# Antibody Fv variants against a bacterial glutaredoxin

The target was a bacterial glutaredoxin.

Target sequence: MADTNPVTLYTTEPCGFCTAAKSLLRERGIDYEEINLARDAAARDSLMERTGQMTFPQVLIGERPIGGFRELLALDRDGSLEKLLSAQA

Starting Fv, numbered sequentially along each chain: VH: QVQLVQSGAEVKKPGSSVKVSCKASGYSITNDEISWVRQAPGQGLEYLGYIIARYDLINYNDKFKGRVTITADKSTSTAYMELSSLRSEDTAVYYCARESDRDENFGLDVWGQGTMVTVSS VL: DVVMTQSPLSLPVTLGQPASISCRSSQSAVSEVGLAFLYWFQQRPGQSPRRLIYKASERDSGVPDRFSGSGSGTDFTLKISRVEAEDVGVYYCMQSLQTPHTFGQGTKLEIK

In silico complex, binder last:
């Protein structure tokens, strides 16, 4: 419904962690927008300046960067991911 | 509750390979992160790598220079670690440990009993 | 690799007295969202390691409340408020935020 924060997943190729992040999100029924930056060096630089993270995937919930696959997995396991998805922006 | 049961002790010659199994009793390991850790006699813990079978994700500690292969068989709920080109320095107890994908259980909450691997000429 | 440095490496303690073990990581073990990927394990003589603390400060089920973890960023501490005979063993910190996961060298706790 409309009361969830959007999920944005920045990816590159090849990227095993990116594939794992997508599988996790799909299995939980979480809609996400994937933005593949494999061919866009300027966008990769801009993303790094915004988030401070140099590796992929990069996961954002609303405008908040939460990190990569390890962080996403940990939030899912402890139930915090649901809370972040439900929060108002 | 959840147990990880490992295969028995092995004595190996230098240059050979060893494959250690780790079976989860009472449930499927497909959702879990299964890690492999070793401990040489009188020494600390050293991380080898992990597998999350659900995501086909395998990660290795580069220190082992590609000598480690970690796999899982979903149908038998068994993870495997194979170490090739064995050296005497590889003599250690090898542990499997899990991280469940449920609740707040992070990082290696259940450990197997360990498998002693002795490499001697 | 992230280097985890424990202090002290040997810790003789009188029964009933407090003990404190420090763990310093060469990179933050706390993510941008404040989630700590820092763990403490106990290995009793002849046994597999047992997790005591996760998320830097959360006790596992069945772990006595005399064990407590604290810290953030790169500096973490395990405290035992009143050491008992069953606490003898080696204690390890571990981080799992960066791959590979890395352990401290271990702290051997002994009763004087």
């Amino acid at each position: 419904m409309a009361d969830t924060n959007p999920v944005t997943l920045y990816t590159t190729e090849p990227c095993g962690f990116c594939t794992a992040a997508k599988s996790l999100l799909r299995e939980r029924g979480i809609d996400y927008e994937e933005i593949n930056l494999a061919r866009d060096a300027a966008a990769r630089d801009s993303l790094m300046e915004r988030t401070g993270q140099m590796t992929f995937p990069q996961v954002l919930i609303g405008e908040r960067p939460i990190g990569g696959f390890r962080e996403l997995l940990a939030l899912d396991r402890d139930g915090s991911l649901e809370k972040l998805l439900s929060a108002q922006a | 509750q959840v147990q990880l049961v490992q295969s028995g002790a092995e004595v190996k010659k230098p240059g050979s390979s060893v494959k250690v199994s780790c079976k989860a009793s009472g449930y499927s390991i497909t959702n879990d992160e299964i890690s492999w850790v070793r401990q040489a006699p009188g020494q600390g813990l050293e991380y080898l790598g992990y597998i999350i079978a659900r995501y086909d994700l395998i990660n290795y500690n580069d220190k082992f220079k590609g000598r480690v292969t970690i796999t899982a068989d979903k149908s038998t709920s068994t993870a495997y670690m194979e170490l090739s080109s064995l050296r005497s320095e590889d003599t250690a107890v090898y542990y499997c440990a899990r991280e469940s994908d449920r609740d707040e259980n992070f990082g290696l909450d259940v450990w197997g009993q360990g498998t002693m691997v002795t490499v001697s000429s | 690799d992230v280097v985890m440095t424990q202090s002290p490496l040997s810790l003789p303690v009188t029964l009933g007295q407090p003990a404190s073990i420090s763990c310093r990581s060469s990179q933050s073990a706390v993510s941008e969202v404040g989630l700590a990927f820092l763990y403490w394990f106990q290995q009793r003589p002849g046994q597999s390691p047992r997790r005591l603390i996760y998320k830097a400060s959360e006790r596992d089920s069945g772990v006595p409340d005399r064990f407590s973890g604290s810290g953030s960023g790169t500096d973490f501490t395990l405290k035992i408020s009143r050491v008992e005979a069953e606490d003898v063993g080696v204690y390890y910190c571990m981080q799992s935020l960066q791959t590979p996961h890395t352990f401290g060298q271990g702290t051997k706790l002994e009763i004087k």

All structures and binding effects below were predicted by a model, and experiments might show otherwise.

## The heavy chain at target Glu27 and Arg70

The first mutant changed heavy-chain Arg54 to Lys in CDR-H2. The arginine formed a salt bridge with target Glu27 and lay near the like charge of target Arg28. Predicted affinity was about the same, so the starting design was retained. Lysine kept the bridge and avoided the close approach to Arg28, but heavy-chain Tyr55 lost its hydrogen bond to Glu27. These effects may have offset each other.

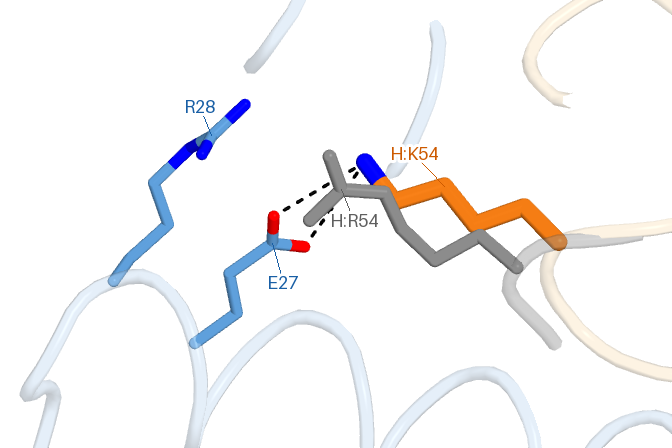
Heavy-chain Arg54 to Lys beside target Glu27 and Arg28, with the old side chain gray, the new one orange and target residues blue. Dashes in these pictures mark polar contacts in a single prediction; the discussion ignores those that don't recur across predictions.

In CDR-H1, the change of heavy-chain Glu33 to Tyr replaced a salt-bridge partner of target Arg70. This mutant was predicted to bind worse and was set aside. It could not be placed reliably on the target, so its contacts were unknown, but an uncharged ring was probably a poor substitute for a carboxylate facing arginine.

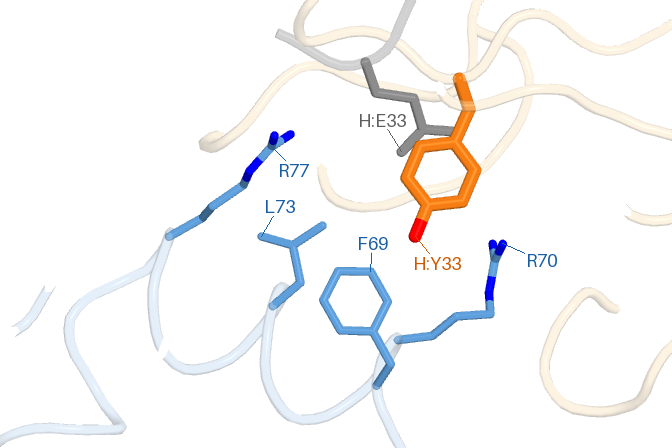
Heavy-chain Glu33 to Tyr, with target Phe69, Arg70, Leu73 and Arg77.

## CDR-L1 along the target's strand and helix

Light-chain Phe37 to Tyr added a hydroxyl to a ring that rested against Arg70, Glu71 and Ala74 on a target helix. The change was predicted to be deleterious, and phenylalanine stayed. The modelled complex was too uncertain to show why, though the site may have lacked room or a hydrogen-bond partner for the hydroxyl.

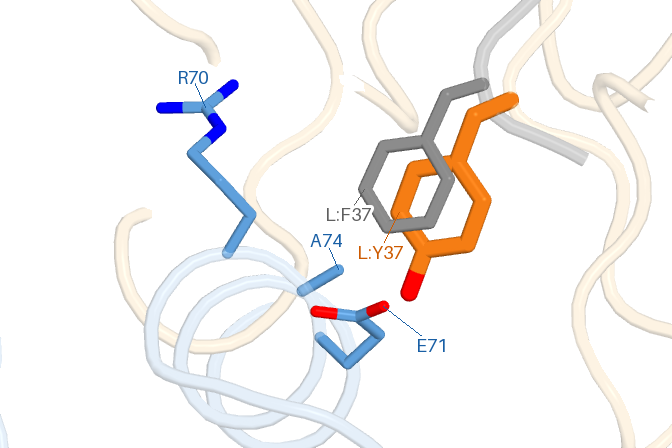
Light-chain Phe37 to Tyr, laid onto the earlier design's pose, with target Arg70, Glu71 and Ala74.

Light-chain Glu32 to Met altered a residue that only grazed target Thr51 and Pro65. Predicted affinity was higher, and this mutant became the best design so far. Methionine lay against Pro65, Ile66 and Gly67 of a target strand. The added packing was not necessarily the cause: the benefit may have come from removing a charge that had no partner, since such groups are costly to shield from water.

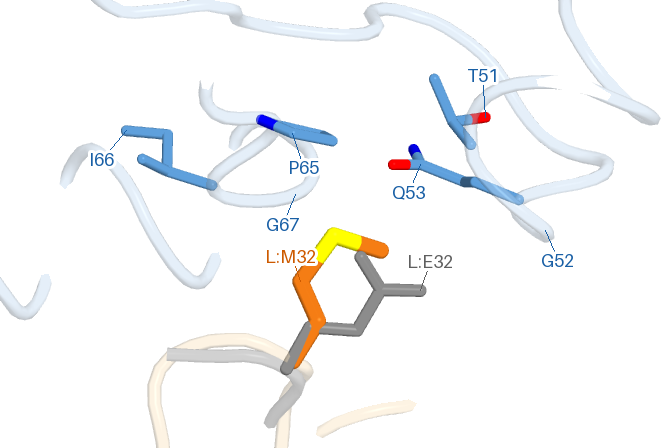
Light-chain Glu32 to Met, with target Thr51, Gln53, Pro65, Ile66 and Gly67.

With light-chain Met32 carried forward, the next mutant changed light-chain Phe37 to Asn, again replacing the ring over target Arg70, Glu71 and Ala74. It was expected to be a much weaker binder and was dropped. No dependable structure emerged. A small amide presumably could not cover the same surface, and together with the tyrosine result this suggested a preference for a fully nonpolar ring.

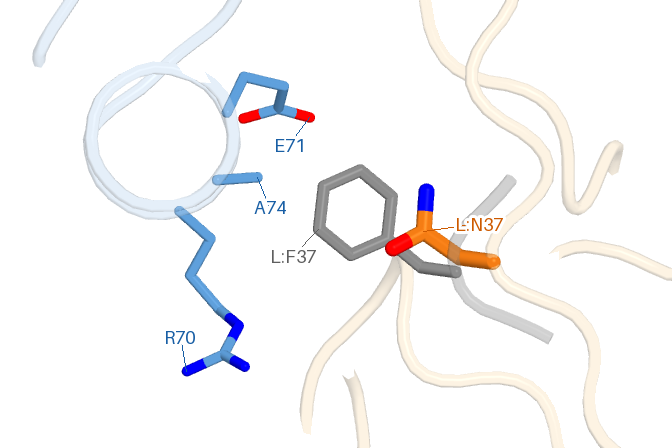
Light-chain Phe37 to Asn, with target Arg70, Glu71 and Ala74.

## CDR-H3 around target Arg77

Heavy-chain Asp101 to Leu replaced an acid that leaned against target Arg77. The mutant was a better predicted binder and took over as the best design so far. Leucine itself made only light contact with target Leu73 and Arg77, but heavy-chain Asp103 gained both a salt bridge and a backbone hydrogen bond to Arg77. The benefit was plausibly indirect, with a nonpolar residue settling the loop so that a nearby acid could engage the arginine.

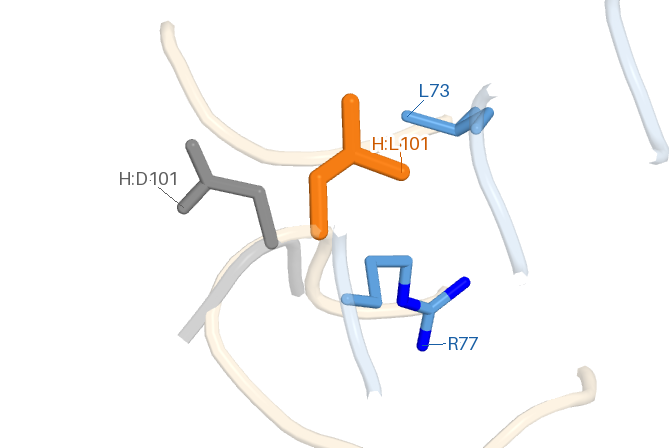
Heavy-chain Asp101 to Leu, with target Leu73 and Arg77.

On that background, heavy-chain Glu99 to Thr changed a residue that lay along target Arg77 and formed a salt bridge with it. Predicted affinity was far lower, so glutamate was kept. Threonine made no lasting contact with the target. Heavy-chain Ser100 and Asp103 both lost their backbone hydrogen bonds to Arg77, and Asp103 lost its salt bridge too. Closer packing of heavy-chain Leu101 against target Leu73 and Arg77 did not compensate. The glutamate appeared to support the loop's whole polar network.

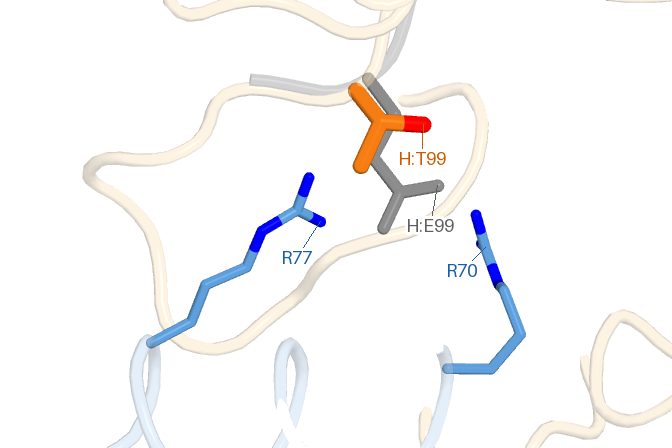
Heavy-chain Glu99 to Thr, with target Arg70 and Arg77.

Heavy-chain Leu101 to Gln put a polar side chain of similar size where leucine had brushed target Leu73 and Arg77. This was predicted to be strongly deleterious, and leucine remained. Glutamine just reached Arg77, while heavy-chain Asp103 lost both its bonds to that arginine and heavy-chain Phe106 no longer rested against it. Since glutamine is also uncharged, leucine's advantage probably depended on its nonpolar character or shape, beyond the removal of aspartate's charge.

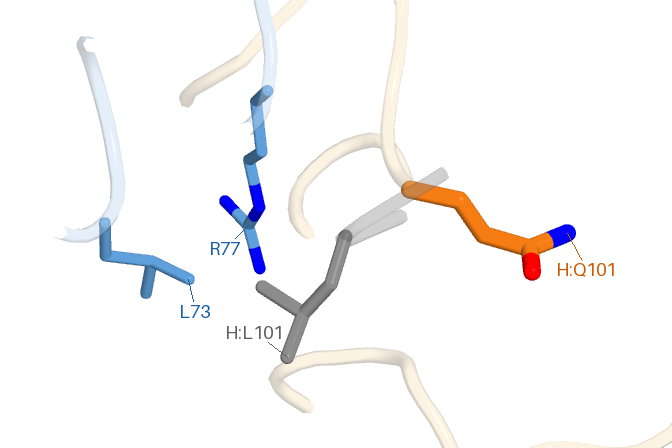
Heavy-chain Leu101 to Gln, with target Leu73 and Arg77.

## CDR-H1 and CDR-H2 against the target's helices

Heavy-chain Glu33 to Gln turned the acid paired with target Arg70 into an amide of nearly the same shape. The mutant was predicted to bind much worse than the best design so far and was not kept. Its position on the target was uncertain. With both glutamine and tyrosine falling short, the negative charge seemed the likeliest requirement here.

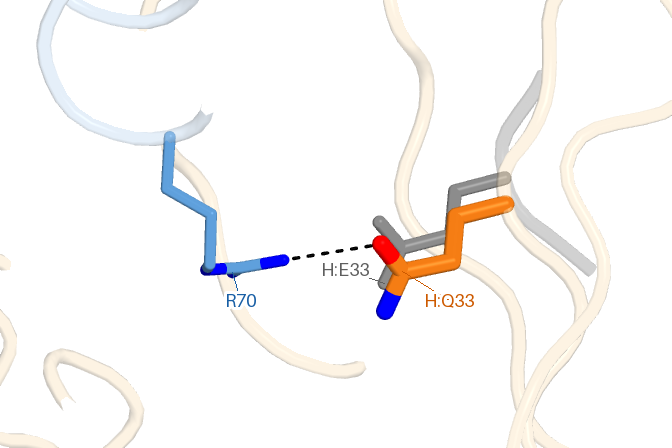
Heavy-chain Glu33 to Gln, with target Arg70.

Next came heavy-chain Tyr55 to Met. The tyrosine nestled among target Ala20, Ser23, Leu24, Glu27 and Phe69 and formed a hydrogen bond with Glu27. The result was a far poorer predicted binder, and tyrosine was retained. Methionine's contacts could not be assigned with confidence, but a flexible thioether would be unlikely to replace either the broad ring spanning two helices or its hydroxyl.

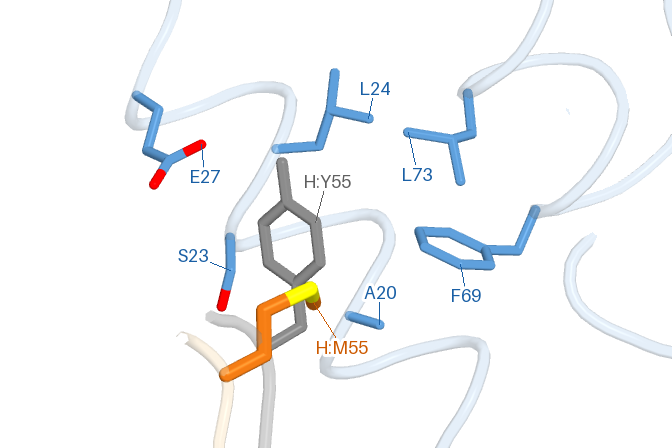
Heavy-chain Tyr55 to Met, laid onto the earlier design's pose, with target Ala20, Ser23, Leu24, Glu27 and Phe69.

## Around target Pro65 and Phe17

Light-chain Met32 to Gln replaced a side chain that by then contacted target Gln53 as well as Pro65, Ile66 and Gly67. The change was predicted to be neutral, and methionine stayed. Glutamine only skimmed target Thr51, Gln53, Pro65 and Gly67. That looser contact carried no clear cost, suggesting that the earlier gain owed more to losing glutamate's charge than to methionine's packing.

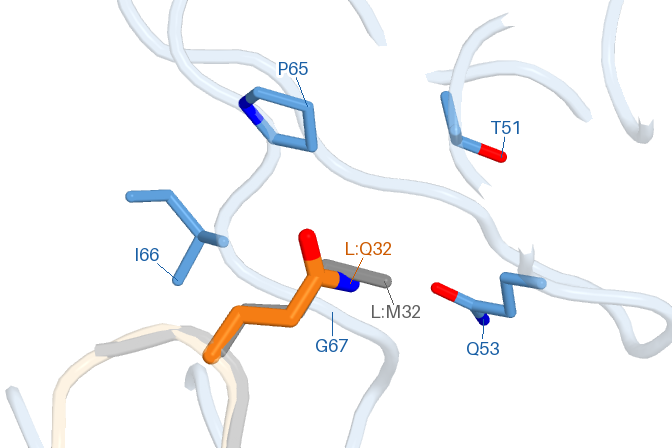
Light-chain Met32 to Gln, with target Thr51, Gln53, Pro65, Ile66 and Gly67.

Heavy-chain Asn59 to Ala shortened a CDR-H2 residue that sat against target Phe17. This mutant was expected to be a weaker binder and was not carried forward. Alanine scarcely reached the ring. Farther away, heavy-chain Asp103 lost its salt bridge to target Arg77, and light-chain Met32 lost its packing against target Ile66. Reduced coverage of Phe17 was the simplest explanation, perhaps accompanied by a small shift of the whole Fv.

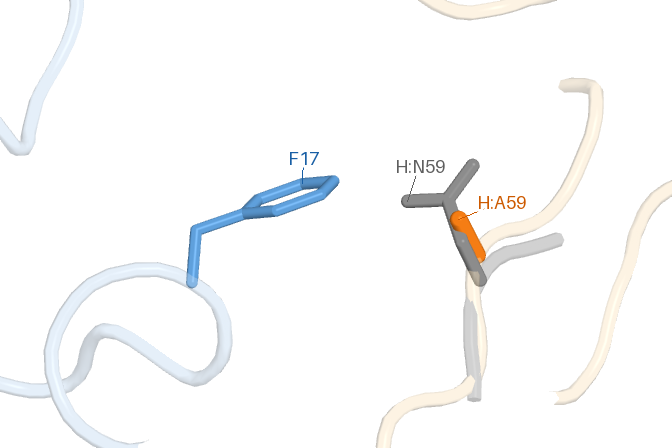
Heavy-chain Asn59 to Ala, with target Phe17.

Light-chain Met32 to Ser placed a small hydroxyl-bearing residue where methionine covered target Gln53, Pro65, Ile66 and Gly67. Predicted affinity was essentially unchanged, and the best design so far kept methionine. Serine formed a hydrogen bond to the backbone of Pro65. Three quite different uncharged residues had now fared alike, which strengthened the inference that charge mattered more than size at this position.

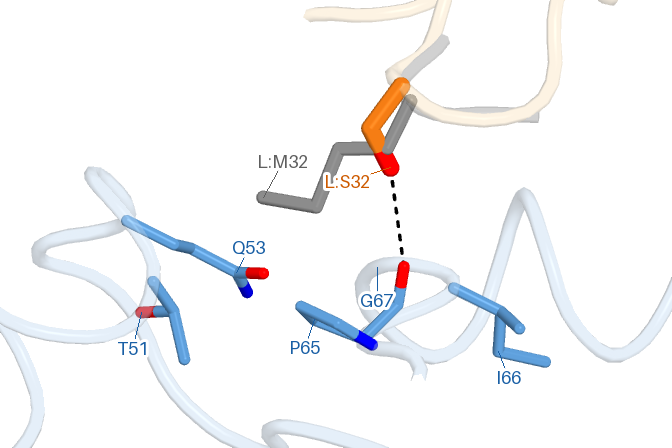
Light-chain Met32 to Ser, with target Thr51, Gln53, Pro65, Ile66 and Gly67.

## CDR-H3 and the neighboring light-chain loops

Heavy-chain Asp103 to Trp exchanged the acid holding target Arg77 through a salt bridge and a backbone hydrogen bond for a large aromatic residue. Predicted affinity was much lower, so aspartate stayed. Tryptophan lay against target Asp78 and made neither bond to Arg77. Heavy-chain Glu104 lost its own contact with Asp78, while heavy-chain Leu101 gained packing against Arg77. The new surface contacts apparently could not make up for the lost polar pairing.

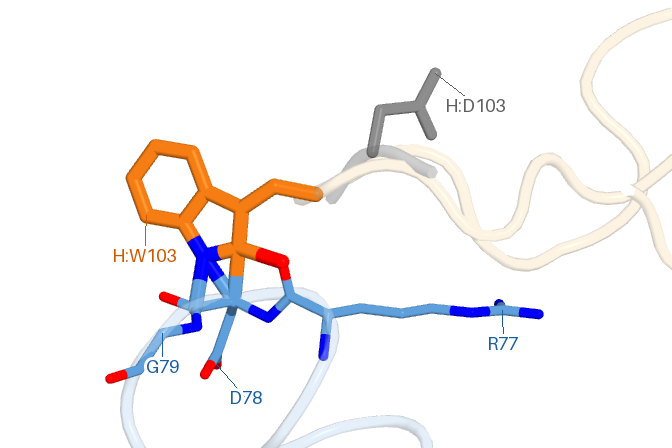
Heavy-chain Asp103 to Trp, with target Arg77, Asp78 and Gly79.

In CDR-L3, light-chain Thr99 to Glu introduced a charge at a position touching target Phe17. The change was predicted to be beneficial and joined the best design so far. Glutamate still packed against Phe17 and formed no salt bridge. Target Arg70, however, gained a hydrogen bond with heavy-chain Tyr50 and lost a backbone hydrogen bond with light-chain Ser96. That rearrangement, or longer-range attraction between the new acid and Arg70, may have helped, but the contacts did not settle the cause.

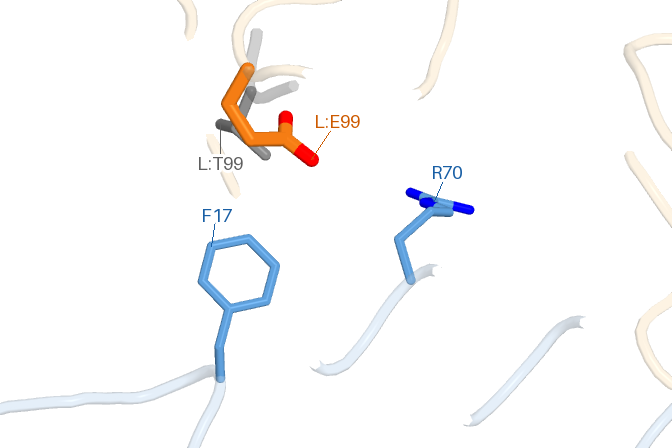
Light-chain Thr99 to Glu, with target Phe17 and Arg70.

Light-chain Leu38 to Phe enlarged a CDR-L1 residue that had no consistent contact with the target. The mutant was predicted to bind about equally well, and leucine was kept. Phenylalanine also stayed clear of the target, which probably explained the tolerance. Heavy-chain Arg54 came close to the like charge of target Arg28, without an evident net penalty.

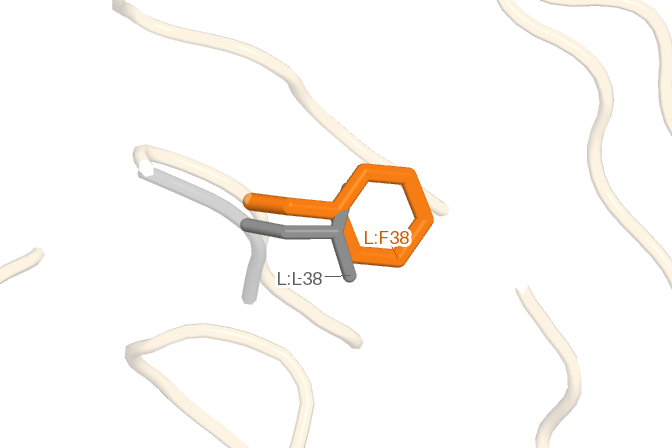
Light-chain Leu38 to Phe, with no target residue near enough to be drawn.

## The interface as a whole

The best design overall combined light-chain Glu32 to Met, heavy-chain Asp101 to Leu and light-chain Thr99 to Glu. Its predicted affinity was far higher than that of the starting design, and its interface was modelled with confidence.

Final sequence: VH: QVQLVQSGAEVKKPGSSVKVSCKASGYSITNDEISWVRQAPGQGLEYLGYIIARYDLINYNDKFKGRVTITADKSTSTAYMELSSLRSEDTAVYYCARESLRDENFGLDVWGQGTMVTVSS VL: DVVMTQSPLSLPVTLGQPASISCRSSQSAVSMVGLAFLYWFQQRPGQSPRRLIYKASERDSGVPDRFSGSGSGTDFTLKISRVEAEDVGVYYCMQSLQEPHTFGQGTKLEIK

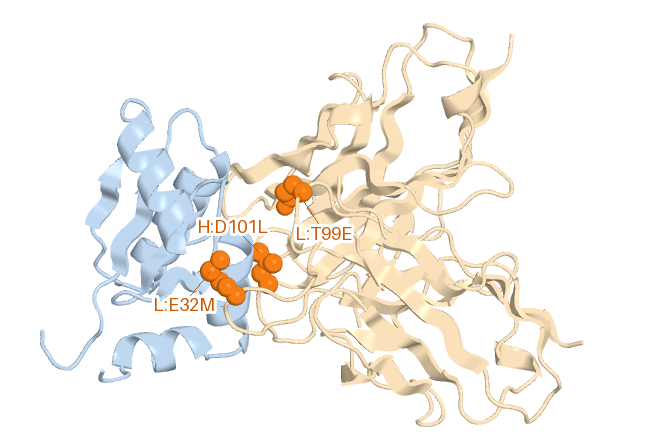
The whole final complex, with the target pale blue, the Fv pale orange and side chains that differ from the start as orange spheres.

The predictions favored acidic partners for target Arg70 and Arg77: heavy-chain Glu33 for the first, and heavy-chain Glu99 and Asp103 for the second. Nonpolar leucine was preferred at heavy-chain position 101, apparently because it supported the network around Arg77. Against the target's helices, the predictions favored aromatic rings, with heavy-chain Tyr55 reaching from Ala20 and Glu27 across to Phe69, and light-chain Phe37 covering Arg70, Glu71 and Ala74.

Beside target Phe17, heavy-chain Asn59 was preferred to alanine and light-chain Glu99 to threonine. There was more freedom at light-chain position 32, where every uncharged residue tried served similarly, and at heavy-chain position 54, where either arginine or lysine paired with target Glu27.

The changes to avoid, as judged by predicted binding, were replacing any of the three arginine-binding acids with an uncharged residue, giving up either aromatic ring, adding a hydroxyl at light-chain position 37, trimming heavy-chain Asn59, and placing a polar residue at heavy-chain position 101 or an acid at light-chain position 32.